The target is a PPPDE domain-containing protein from Zooxanthella nutricula: MNHWSVRPSGRRERTATRAPPLPAGCPRRAGQRLATGRSLAAWRKRLAVQGSPNLAHVRVAATPIGPSLPGLQAYHTSVLINDKEYAFGGRGILRSAGPQSHLLESDGLCRTALLDFGMTDVSLTDFERQMAPIFRKGTYDVLRKNCNSFTSCAVFLLTGQQLDTSYSYVESLGCWLDSLGLVRVLSGGKYVPNERAEDFDKDRVVRQLRRPSSLGATSSDGTPTRGCWG

The starting nanobody, numbered sequentially along its chain, is: QVQLVESGGGLVQAGGSLRLSCAASGYTSSTISMGWYRQAPGKERELVAGIDWLRGTTYYADSVKGRFTISRDNAKNTVYLQMNSLKPEDTAVYYCAARSFLDLSGLYWGQGTQVTVSS

Predicted structure:
Amino acid sequence: MNHWSVRPSGRRERTATRAPPLPAGCPRRAGQRLATGRSLAAWRKRLAVQGSPNLAHVRVAATPIGPSLPGLQAYHTSVLINDKEYAFGGRGILRSAGPQSHLLESDGLCRTALLDFGMTDVSLTDFERQMAPIFRKGTYDVLRKNCNSFTSCAVFLLTGQQLDTSYSYVESLGCWLDSLGLVRVLSGGKYVPNERAEDFDKDRVVRQLRRPSSLGATSSDGTPTRGCWG
Amino acid sequence: QVQLVESGGGLVQAGGSLRLSCAASGYTSSTISMGWYRQAPGKERELVAGIDWLRGTTYYADSVKGRFTISRDNAKNTVYLQMNSLKPEDTAVYYCAARSFLDLSGLYWGQGTQVTVSS
Repeated sequence: MNHWSVRPSGRRERTATRAPPLPAGCPRRAGQRLATGRSLAAWRKRLAVQGSPNLAHVRVAATPIGPSLPGLQAYHTSVLINDKEYAFGGRGILRSAGPQSHLLESDGLCRTALLDFGMTDVSLTDFERQMAPIFRKGTYDVLRKNCNSFTSCAVFLLTGQQLDTSYSYVESLGCWLDSLGLVRVLSGGKYVPNERAEDFDKDRVVRQLRRPSSLGATSSDGTPTRGCWG
Repeated sequence: QVQLVESGGGLVQAGGSLRLSCAASGYTSSTISMGWYRQAPGKERELVAGIDWLRGTTYYADSVKGRFTISRDNAKNTVYLQMNSLKPEDTAVYYCAARSFLDLSGLYWGQGTQVTVSS
């Protein structure tokens, strides 16, 4: 057995492969075709989880957005913890049942890829407590602190893994061009950097996030209190 | 912020037609898709029809294919839903939805317009 878990809950604890999202339309990829039926109900059936005490299934929904350009594909991503979706935008962290933030662009979810990141023992309470102070309403910046920044930090907190950088390549290139002032000029002034996102540094955030199962500290009454940052 | 205003709902007999309109205002230059959802009492909100602003592609739920048509007027930032051959099962509150490139986490929603199809 290589690095796959052999627990009774199966092998799905291993990191999902980083298969890219399917192109525009409904490509006929075997597993993705079945998973992306033409309805939210079909997606919920795919998202159903087998019960496992203290463990939740971590997946990422990824949808290509905008034009399909070789090497320059923008994406929307969100994290799924069991059947609950968490996504970050201008209105802060949004929570929904299933991948509802993807519905409108995904042609009934058929263009939305589902990436498996395995299981987490991080509670939803700890997850929300650590993420909320970082990803506050009004701090969104499409280049510097966006849905993909959130999803990457979320997957790291939950599983210790990293989202493939291909999902954020377009905004990384945009950040570099904006450091030269080019995005503001080329957009005719439509892109205005959000000052409230200027101090965001994904690598620093990842270093500050704590996975509670790896830390051993207690409060003054003996209750563990580590695992919350912010 | 993007603001959405629906109009065109009402009461119609089965087999009849209605045309819904959704006008977008605010920061509409960043809008990348628009569409229609509906929610009947006691049911979940479902996507009925959508249009990708950039690709011009359309989506329809299976229950409305052939009867409903989504279209757009780029000059007015308006999306239309032409609903033909209406059935009592189409009775719902219809919501306009839009996605902005500057806020990819969720949709902007209108307040909804009631469509009631009597037999």

All structures and binding outcomes here are computational estimates; none has been measured.

Introducing Asp52→Asn/Arg99→Ile into the starting design improves predicted binding. In CDR3, Arg99 forms a salt bridge with target Glu105 and a hydrogen bond to the backbone of target Ser101; isoleucine gives up both and rests against target Ser101 and Leu104. In CDR2, Asp52 only grazes the target, whereas Asn52 hydrogen-bonds to target Glu105, plausibly because a neutral amide suits an acidic neighbour. The binder also shifts, bringing its Leu54 against target Pro67. This variant becomes the template, the best design so far and the basis for further mutations.

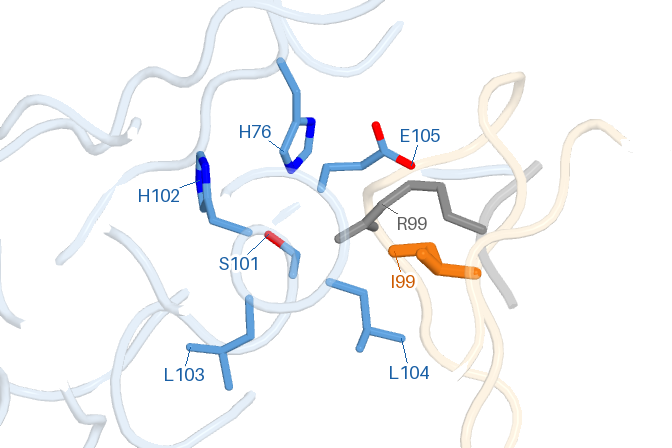
Arg99→Ile near target Ser101, Leu104 and Glu105, with the old side chain gray, the new one orange and target residues blue. Dashes in these pictures mark polar contacts in a single prediction; a bond that most other predictions lack is treated as absent in the text.

The Leu102→Gly/Leu104→Ser variant is predicted to be a far worse binder than the template. In the template's CDR3, Leu102 makes a backbone hydrogen bond to target Tyr140, and the binder's Leu104 lies against target Ile65, His76 and Glu105. The variant cannot be placed reliably on the target. Removing both leucines may cost nonpolar contact and loosen the loop.

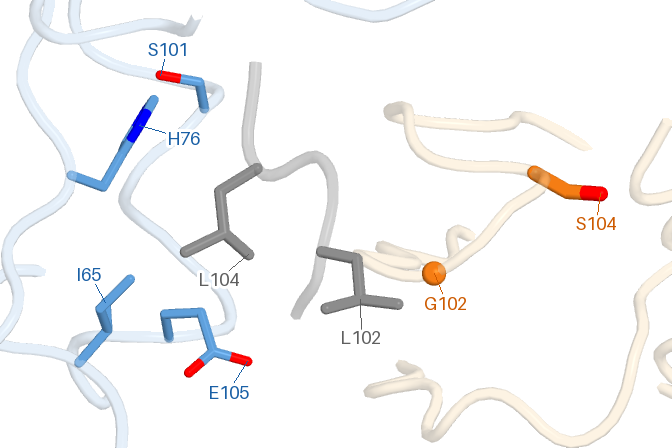
Leu102→Gly/Leu104→Ser laid onto the template's pose, with target Ile65, His76, Ser101 and Glu105.

In terms of predicted binding, Met34→Tyr/Leu54→Val/Leu107→Glu is a step backward. CDR1 residue 34 remains marginal to the interface, but Val54 loses the leucine's contact with target Gly66 and Pro67 as the binder moves. In CDR3, Leu107 leans on target Gln100 and Leu104 and bonds through its backbone to target Arg91; glutamate keeps none of this. A charge may be ill suited to that partly nonpolar site, although the mutations are not tested separately.

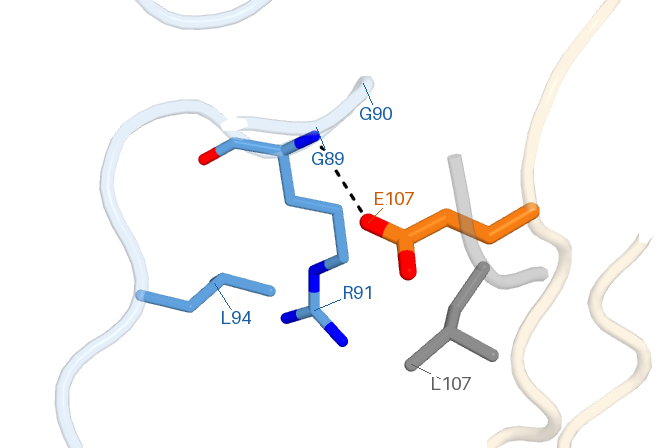
Leu107→Glu with target Gly89, Gly90, Arg91 and Leu94, the template laid onto the new pose.

When introduced into the template, Leu104→Pro/Ser105→Ala improves predicted binding. Proline stays against target His76, though without the leucine's backbone hydrogen bond. Alanine still contacts target Ala87 and Phe88 but forfeits the serine's bonds to the target backbone, while binder Asp103 gains contact with target Tyr140. Contacts alone hardly explain the gain; proline may stiffen CDR3 in a shape that fits. Both mutations are carried forward.

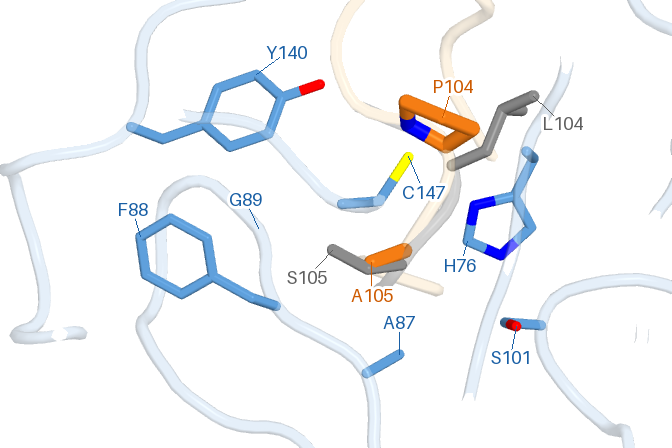
Leu104→Pro/Ser105→Ala beside target His76, Ala87, Phe88 and Tyr140.

Introducing Ile99→Arg/Leu102→Val/Asp103→Glu brings a decline in computed binding. Arg99 recovers its salt bridge with target Glu105, Val102 adds contact with target Val142, and Glu103 reproduces the aspartate's contacts with target Gly89, Gly90 and Tyr140. However, the binder moves, and its framework Tyr37 leaves target Leu103. An added salt bridge thus guarantees little, perhaps because charged groups must shed water to pair.

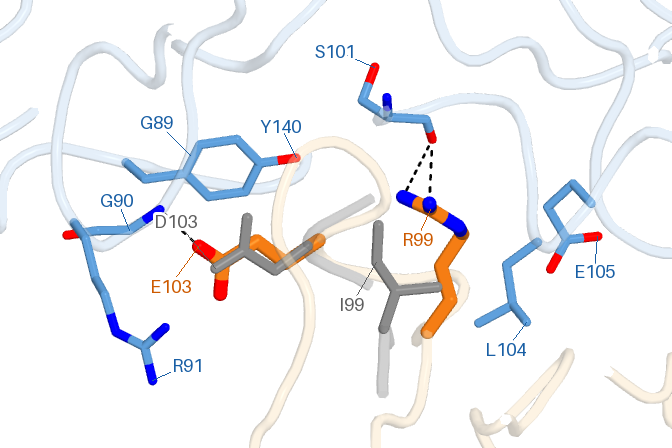
Ile99→Arg/Asp103→Glu with target Gly89, Gly90, Ser101, Glu105 and Tyr140.

The Ile99→Arg/Pro104→His variant looks, as modelled, like a worse binder than the template. Arg99 again bonds to the backbone of target Ser101, this time without a salt bridge. His104 touches target Ile65 and His76 and makes a backbone hydrogen bond to target Tyr140, while binder Leu102 loses its own. Both returns to arginine accompany a shifted pose and a decline, suggesting that isoleucine fits better, though neither isolates it.

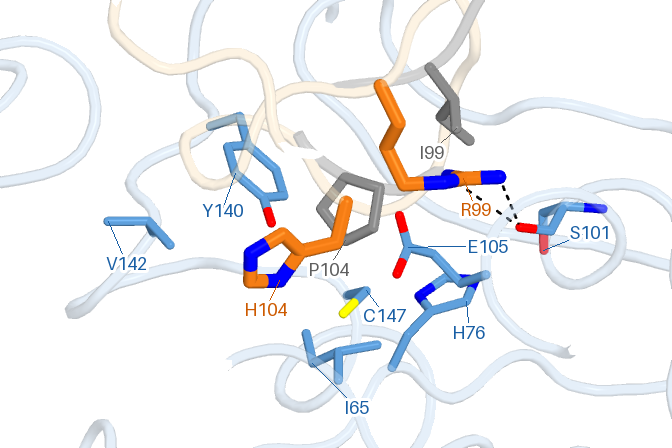
Ile99→Arg/Pro104→His among target Ile65, His76, Ser101, Glu105 and Tyr140.

For predicted binding, Tyr59→Lys/Phe101→Trp is a large step backward. In CDR2, Tyr59 covers target Asp107 and Gly108; lysine retains the former and bonds to the backbone of target Leu104, but forms no salt bridge. In CDR3, Trp101 meets target Ile65 and Gly66 just as phenylalanine does. The cost may lie in the accompanying shift, which separates binder Arg55 from target Glu105 and Arg111.

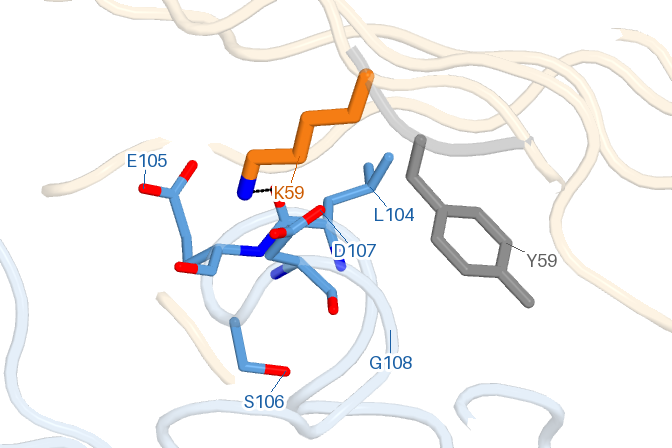
Tyr59→Lys alongside target Leu104, Glu105, Asp107 and Gly108.

Placed in the template, Ala105→Gly/Gly106→Ile impairs predicted binding. Without its methyl group, binder residue 105 only brushes target Ala87 and Phe88. Ile106 reaches target Gly89, Arg91 and Leu94 but lacks the glycine's backbone bond to that arginine. Binder Asn52 and Leu102 also lose their hydrogen bonds to the target, so the disturbance appears to spread beyond these CDR3 positions.

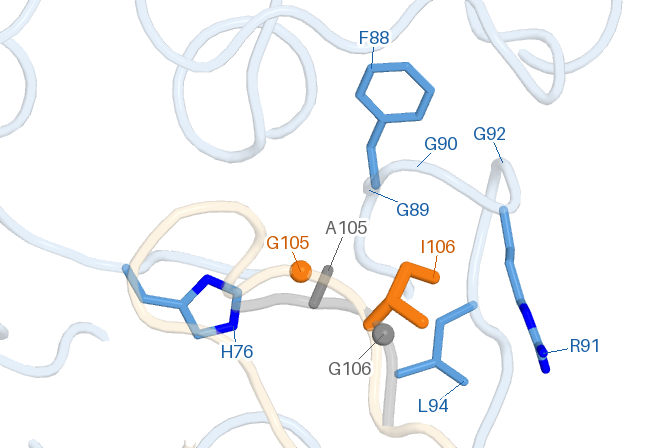
Ala105→Gly/Gly106→Ile near target Phe88, Gly89, Arg91 and Leu94.

Introducing Ala105→Trp/Tyr108→Lys produces a steep decline in predicted binding. Trp105 exchanges contact with target Phe88 for target Leu94 and Ser101, and its bulk may be what displaces the binder. At the end of CDR3, Tyr108 rests on target Arg91, whereas lysine finds no lasting partner, consistent with repulsion between positive charges. Hydrogen bonds from binder Asn52 to target Glu105 and from binder Leu102 to target Tyr140 disappear too.

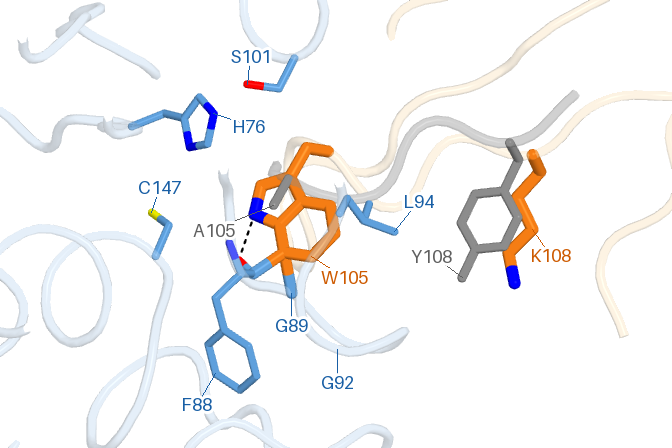
Ala105→Trp/Tyr108→Lys with target His76, Phe88, Leu94 and Ser101.

The Thr57→Arg/Asp103→Val/Leu107→Ser variant is expected to bind far worse than the template. It has no dependable modelled arrangement, so only the old contacts offer clues. In CDR2, Thr57 hydrogen-bonds to target Asp107; in CDR3, Asp103 bonds to the backbone of target Gly90, and Leu107 contacts target Gln100 and Leu104. Reversing the polarity of both CDR3 side chains plausibly spoils their fit.

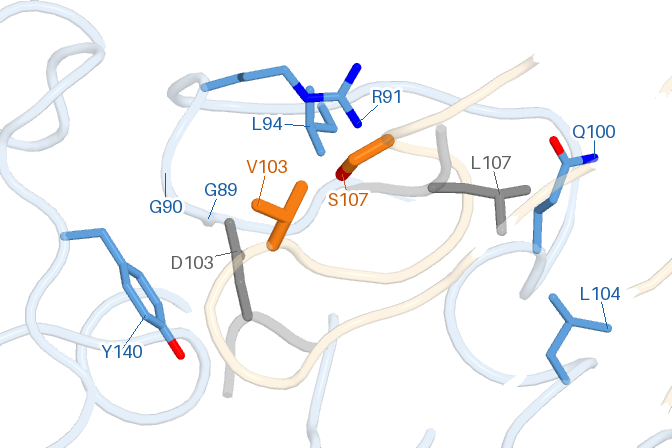
Asp103→Val/Leu107→Ser laid onto the template's pose, with target Gly90, Arg91, Gln100, Leu104 and Tyr140.

In terms of computed binding, Gly35→Pro/Leu102→Ile/Tyr108→Val is a major setback, and no trustworthy complex emerges. In the template, Gly35 of CDR1 only skims target Leu104, while binder Leu102 and Tyr108 engage target Tyr140 and Arg91, respectively. Proline could distort the binder's strand at position 35, but the contacts cannot identify the cause.

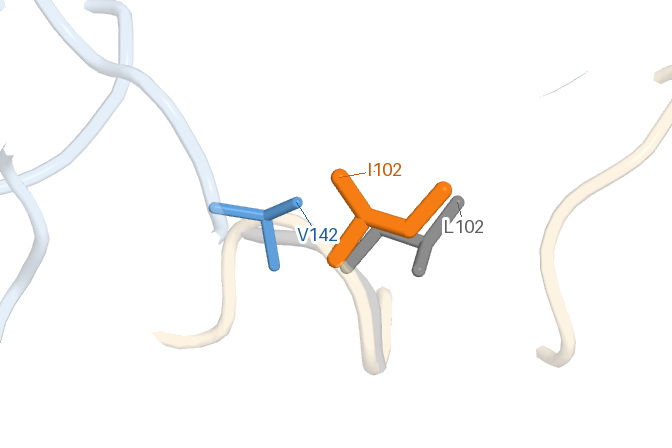
Leu102→Ile beside target Val142.

When introduced into the template, Gly35→Phe/Phe101→Val/Leu102→Trp severely impairs predicted binding, again leaving the binder's position uncertain. Valine removes the ring that meets target Ile65 and Gly66, while large aromatics at binder positions 35 and 102 may crowd their surroundings. Both replacements of Gly35 occur in poor variants, but each comes with a mutation of Leu102, so their effects remain entangled.

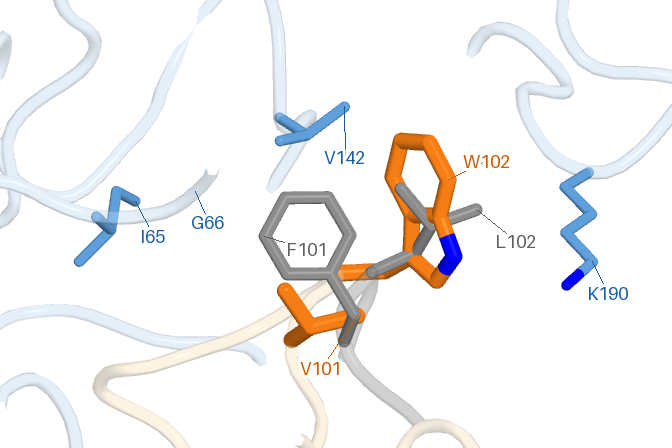
Phe101→Val/Leu102→Trp with target Ile65, Gly66, Val142 and Lys190.

Introducing Leu54→Asn/Thr57→Ser/Tyr108→Asn yields an improvement in predicted binding. Asn54 preserves contact with target Gly66 and Pro67 and adds a hydrogen bond to that glycine's backbone. Ser57 keeps the threonine's bond to target Asp107, and Asn108 replaces packing against target Arg91 with a hydrogen bond. These small amides seem well matched to their polar partners, even though binder Tyr37 parts from target Leu103. The variant becomes the template.

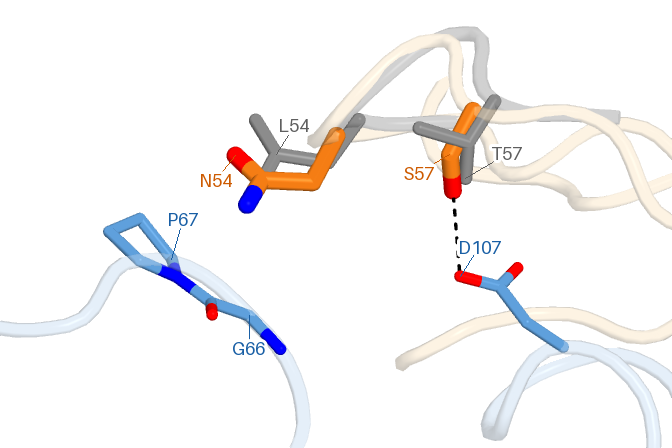
Leu54→Asn/Thr57→Ser near target Gly66, Pro67 and Asp107.

The Gly50→Asp/Ser100→Thr/Leu102→Arg variant looks like a much worse binder in the predictions, which give it no reliable placement. In the template, Gly50 of CDR2 lightly touches target Leu104, binder Ser100 has no consistent partner, and binder Leu102 bonds through its backbone to target Tyr140. New charges near the nonpolar target Leu104 and Val142 are a possible explanation.

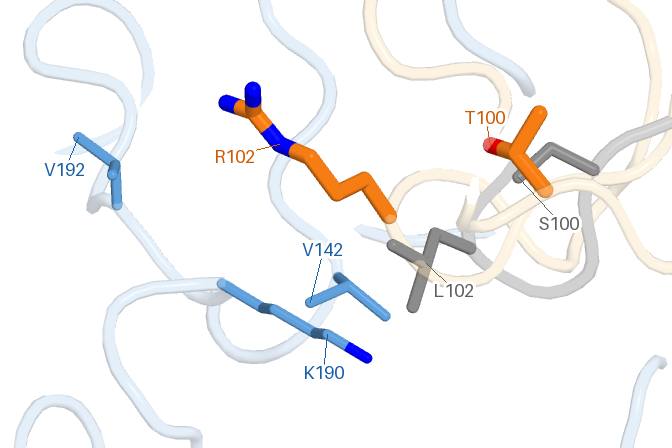
Ser100→Thr/Leu102→Arg with target Val142, Lys190 and Val192.

For modelled binding, Ser33→Arg/Phe101→Val is a large loss relative to the template. In CDR1, Ser33 hydrogen-bonds to target Glu105. Arginine forms salt bridges with target Glu105 and Asp107, but approaches the like-charged target Arg111, and binder Asn52 loses its bond to the glutamate. Val101 retains target Ile65, yet both it and binder Asn54 lose target Gly66. These losses apparently outweigh the new ion pairs.

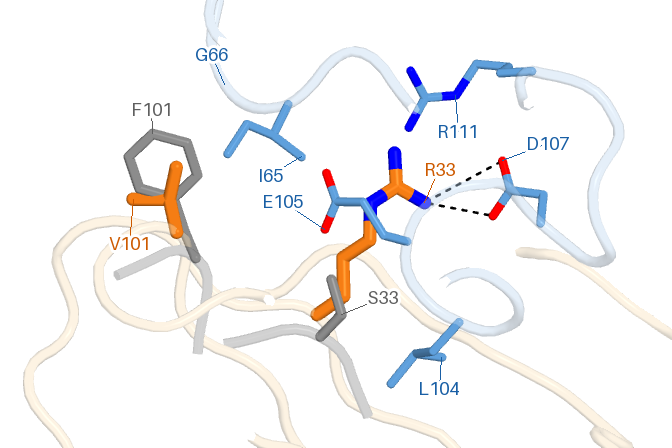
Ser33→Arg/Phe101→Val among target Ile65, Gly66, Glu105, Asp107 and Arg111.

Placed in the template, Asn54→Val/Ser57→Val/Gly106→Asn improves predicted binding. Val54 gives up a hydrogen bond but stays against target Gly66 and Pro67, unlike the same residue in the earlier Glu107 variant. Val57 loses the bond to target Asp107, which binder Thr58 now lies against. Where Gly106 makes only glancing contact, Asn106 settles against target Gly89, Gly90 and Arg91, a plausible source of the gain. All three mutations are kept.

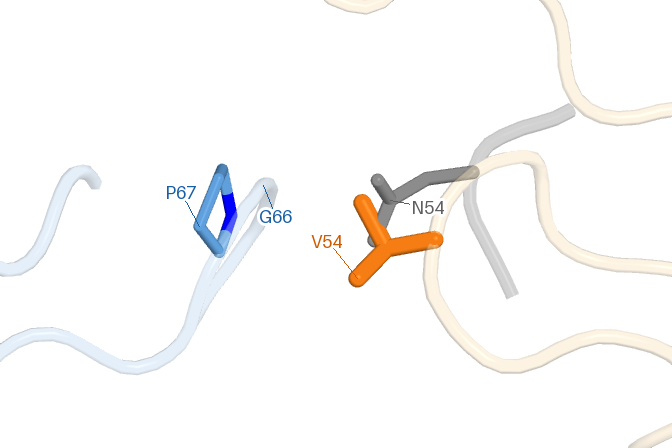
Asn54→Val beside target Gly66 and Pro67.

This last variant is the best overall, with a confidently modelled interface and far better predicted binding than the start. It carries Asp52→Asn/Leu54→Val/Thr57→Val/Arg99→Ile/Leu104→Pro/Ser105→Ala/Gly106→Asn/Tyr108→Asn, giving the sequence: QVQLVESGGGLVQAGGSLRLSCAASGYTSSTISMGWYRQAPGKERELVAGINWVRGVTYYADSVKGRFTISRDNAKNTVYLQMNSLKPEDTAVYYCAAISFLDPANLNWGQGTQVTVSS

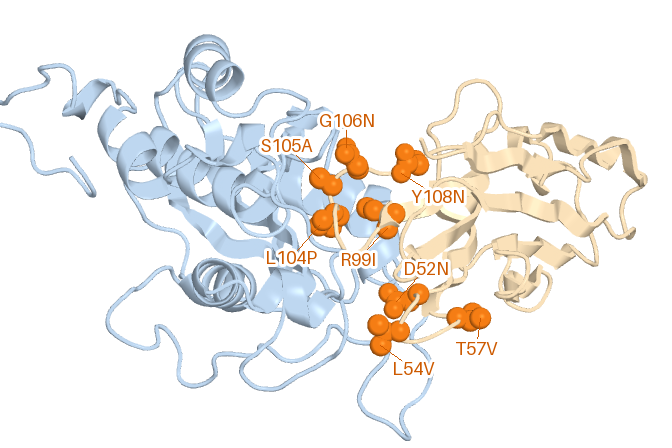
The final complex, with the target pale blue, the binder pale orange and side chains that differ from the start as orange spheres.

The predictions favor an interface led by CDR3, although every preference is inferred from combined mutations. Its nonpolar part places Ile99 against target Leu104 and Glu105, Phe101 against target Ile65 and Gly66, and Pro104 against target His76. Leucines at binder positions 102 and 107 make backbone bonds to target Tyr140 and Arg91. Alanine suits position 105, and the short polar side chains of Asp103, Asn106 and Asn108 engage the target's Gly89 to Arg91 loop.

Elsewhere, the predictions favor neutral hydrogen-bonding partners for target Glu105, namely binder Ser33 and Asn52. Binder Trp53 and Val54 cover target Gly66 and Pro67, while binder Arg55, Thr58 and Tyr59 surround target Asp107. In the framework, Glu44 pairs with target Arg44 and Leu47 meets target Leu103. The predictions disfavor variants that put arginine at binder position 33 or 99, add charge at 50, 59, 102, 107 or 108, replace Gly35, Phe101 or Leu102, or put glycine or tryptophan at 105. Overall, they reward compact side chains that preserve neighbouring contacts more than additional salt bridges.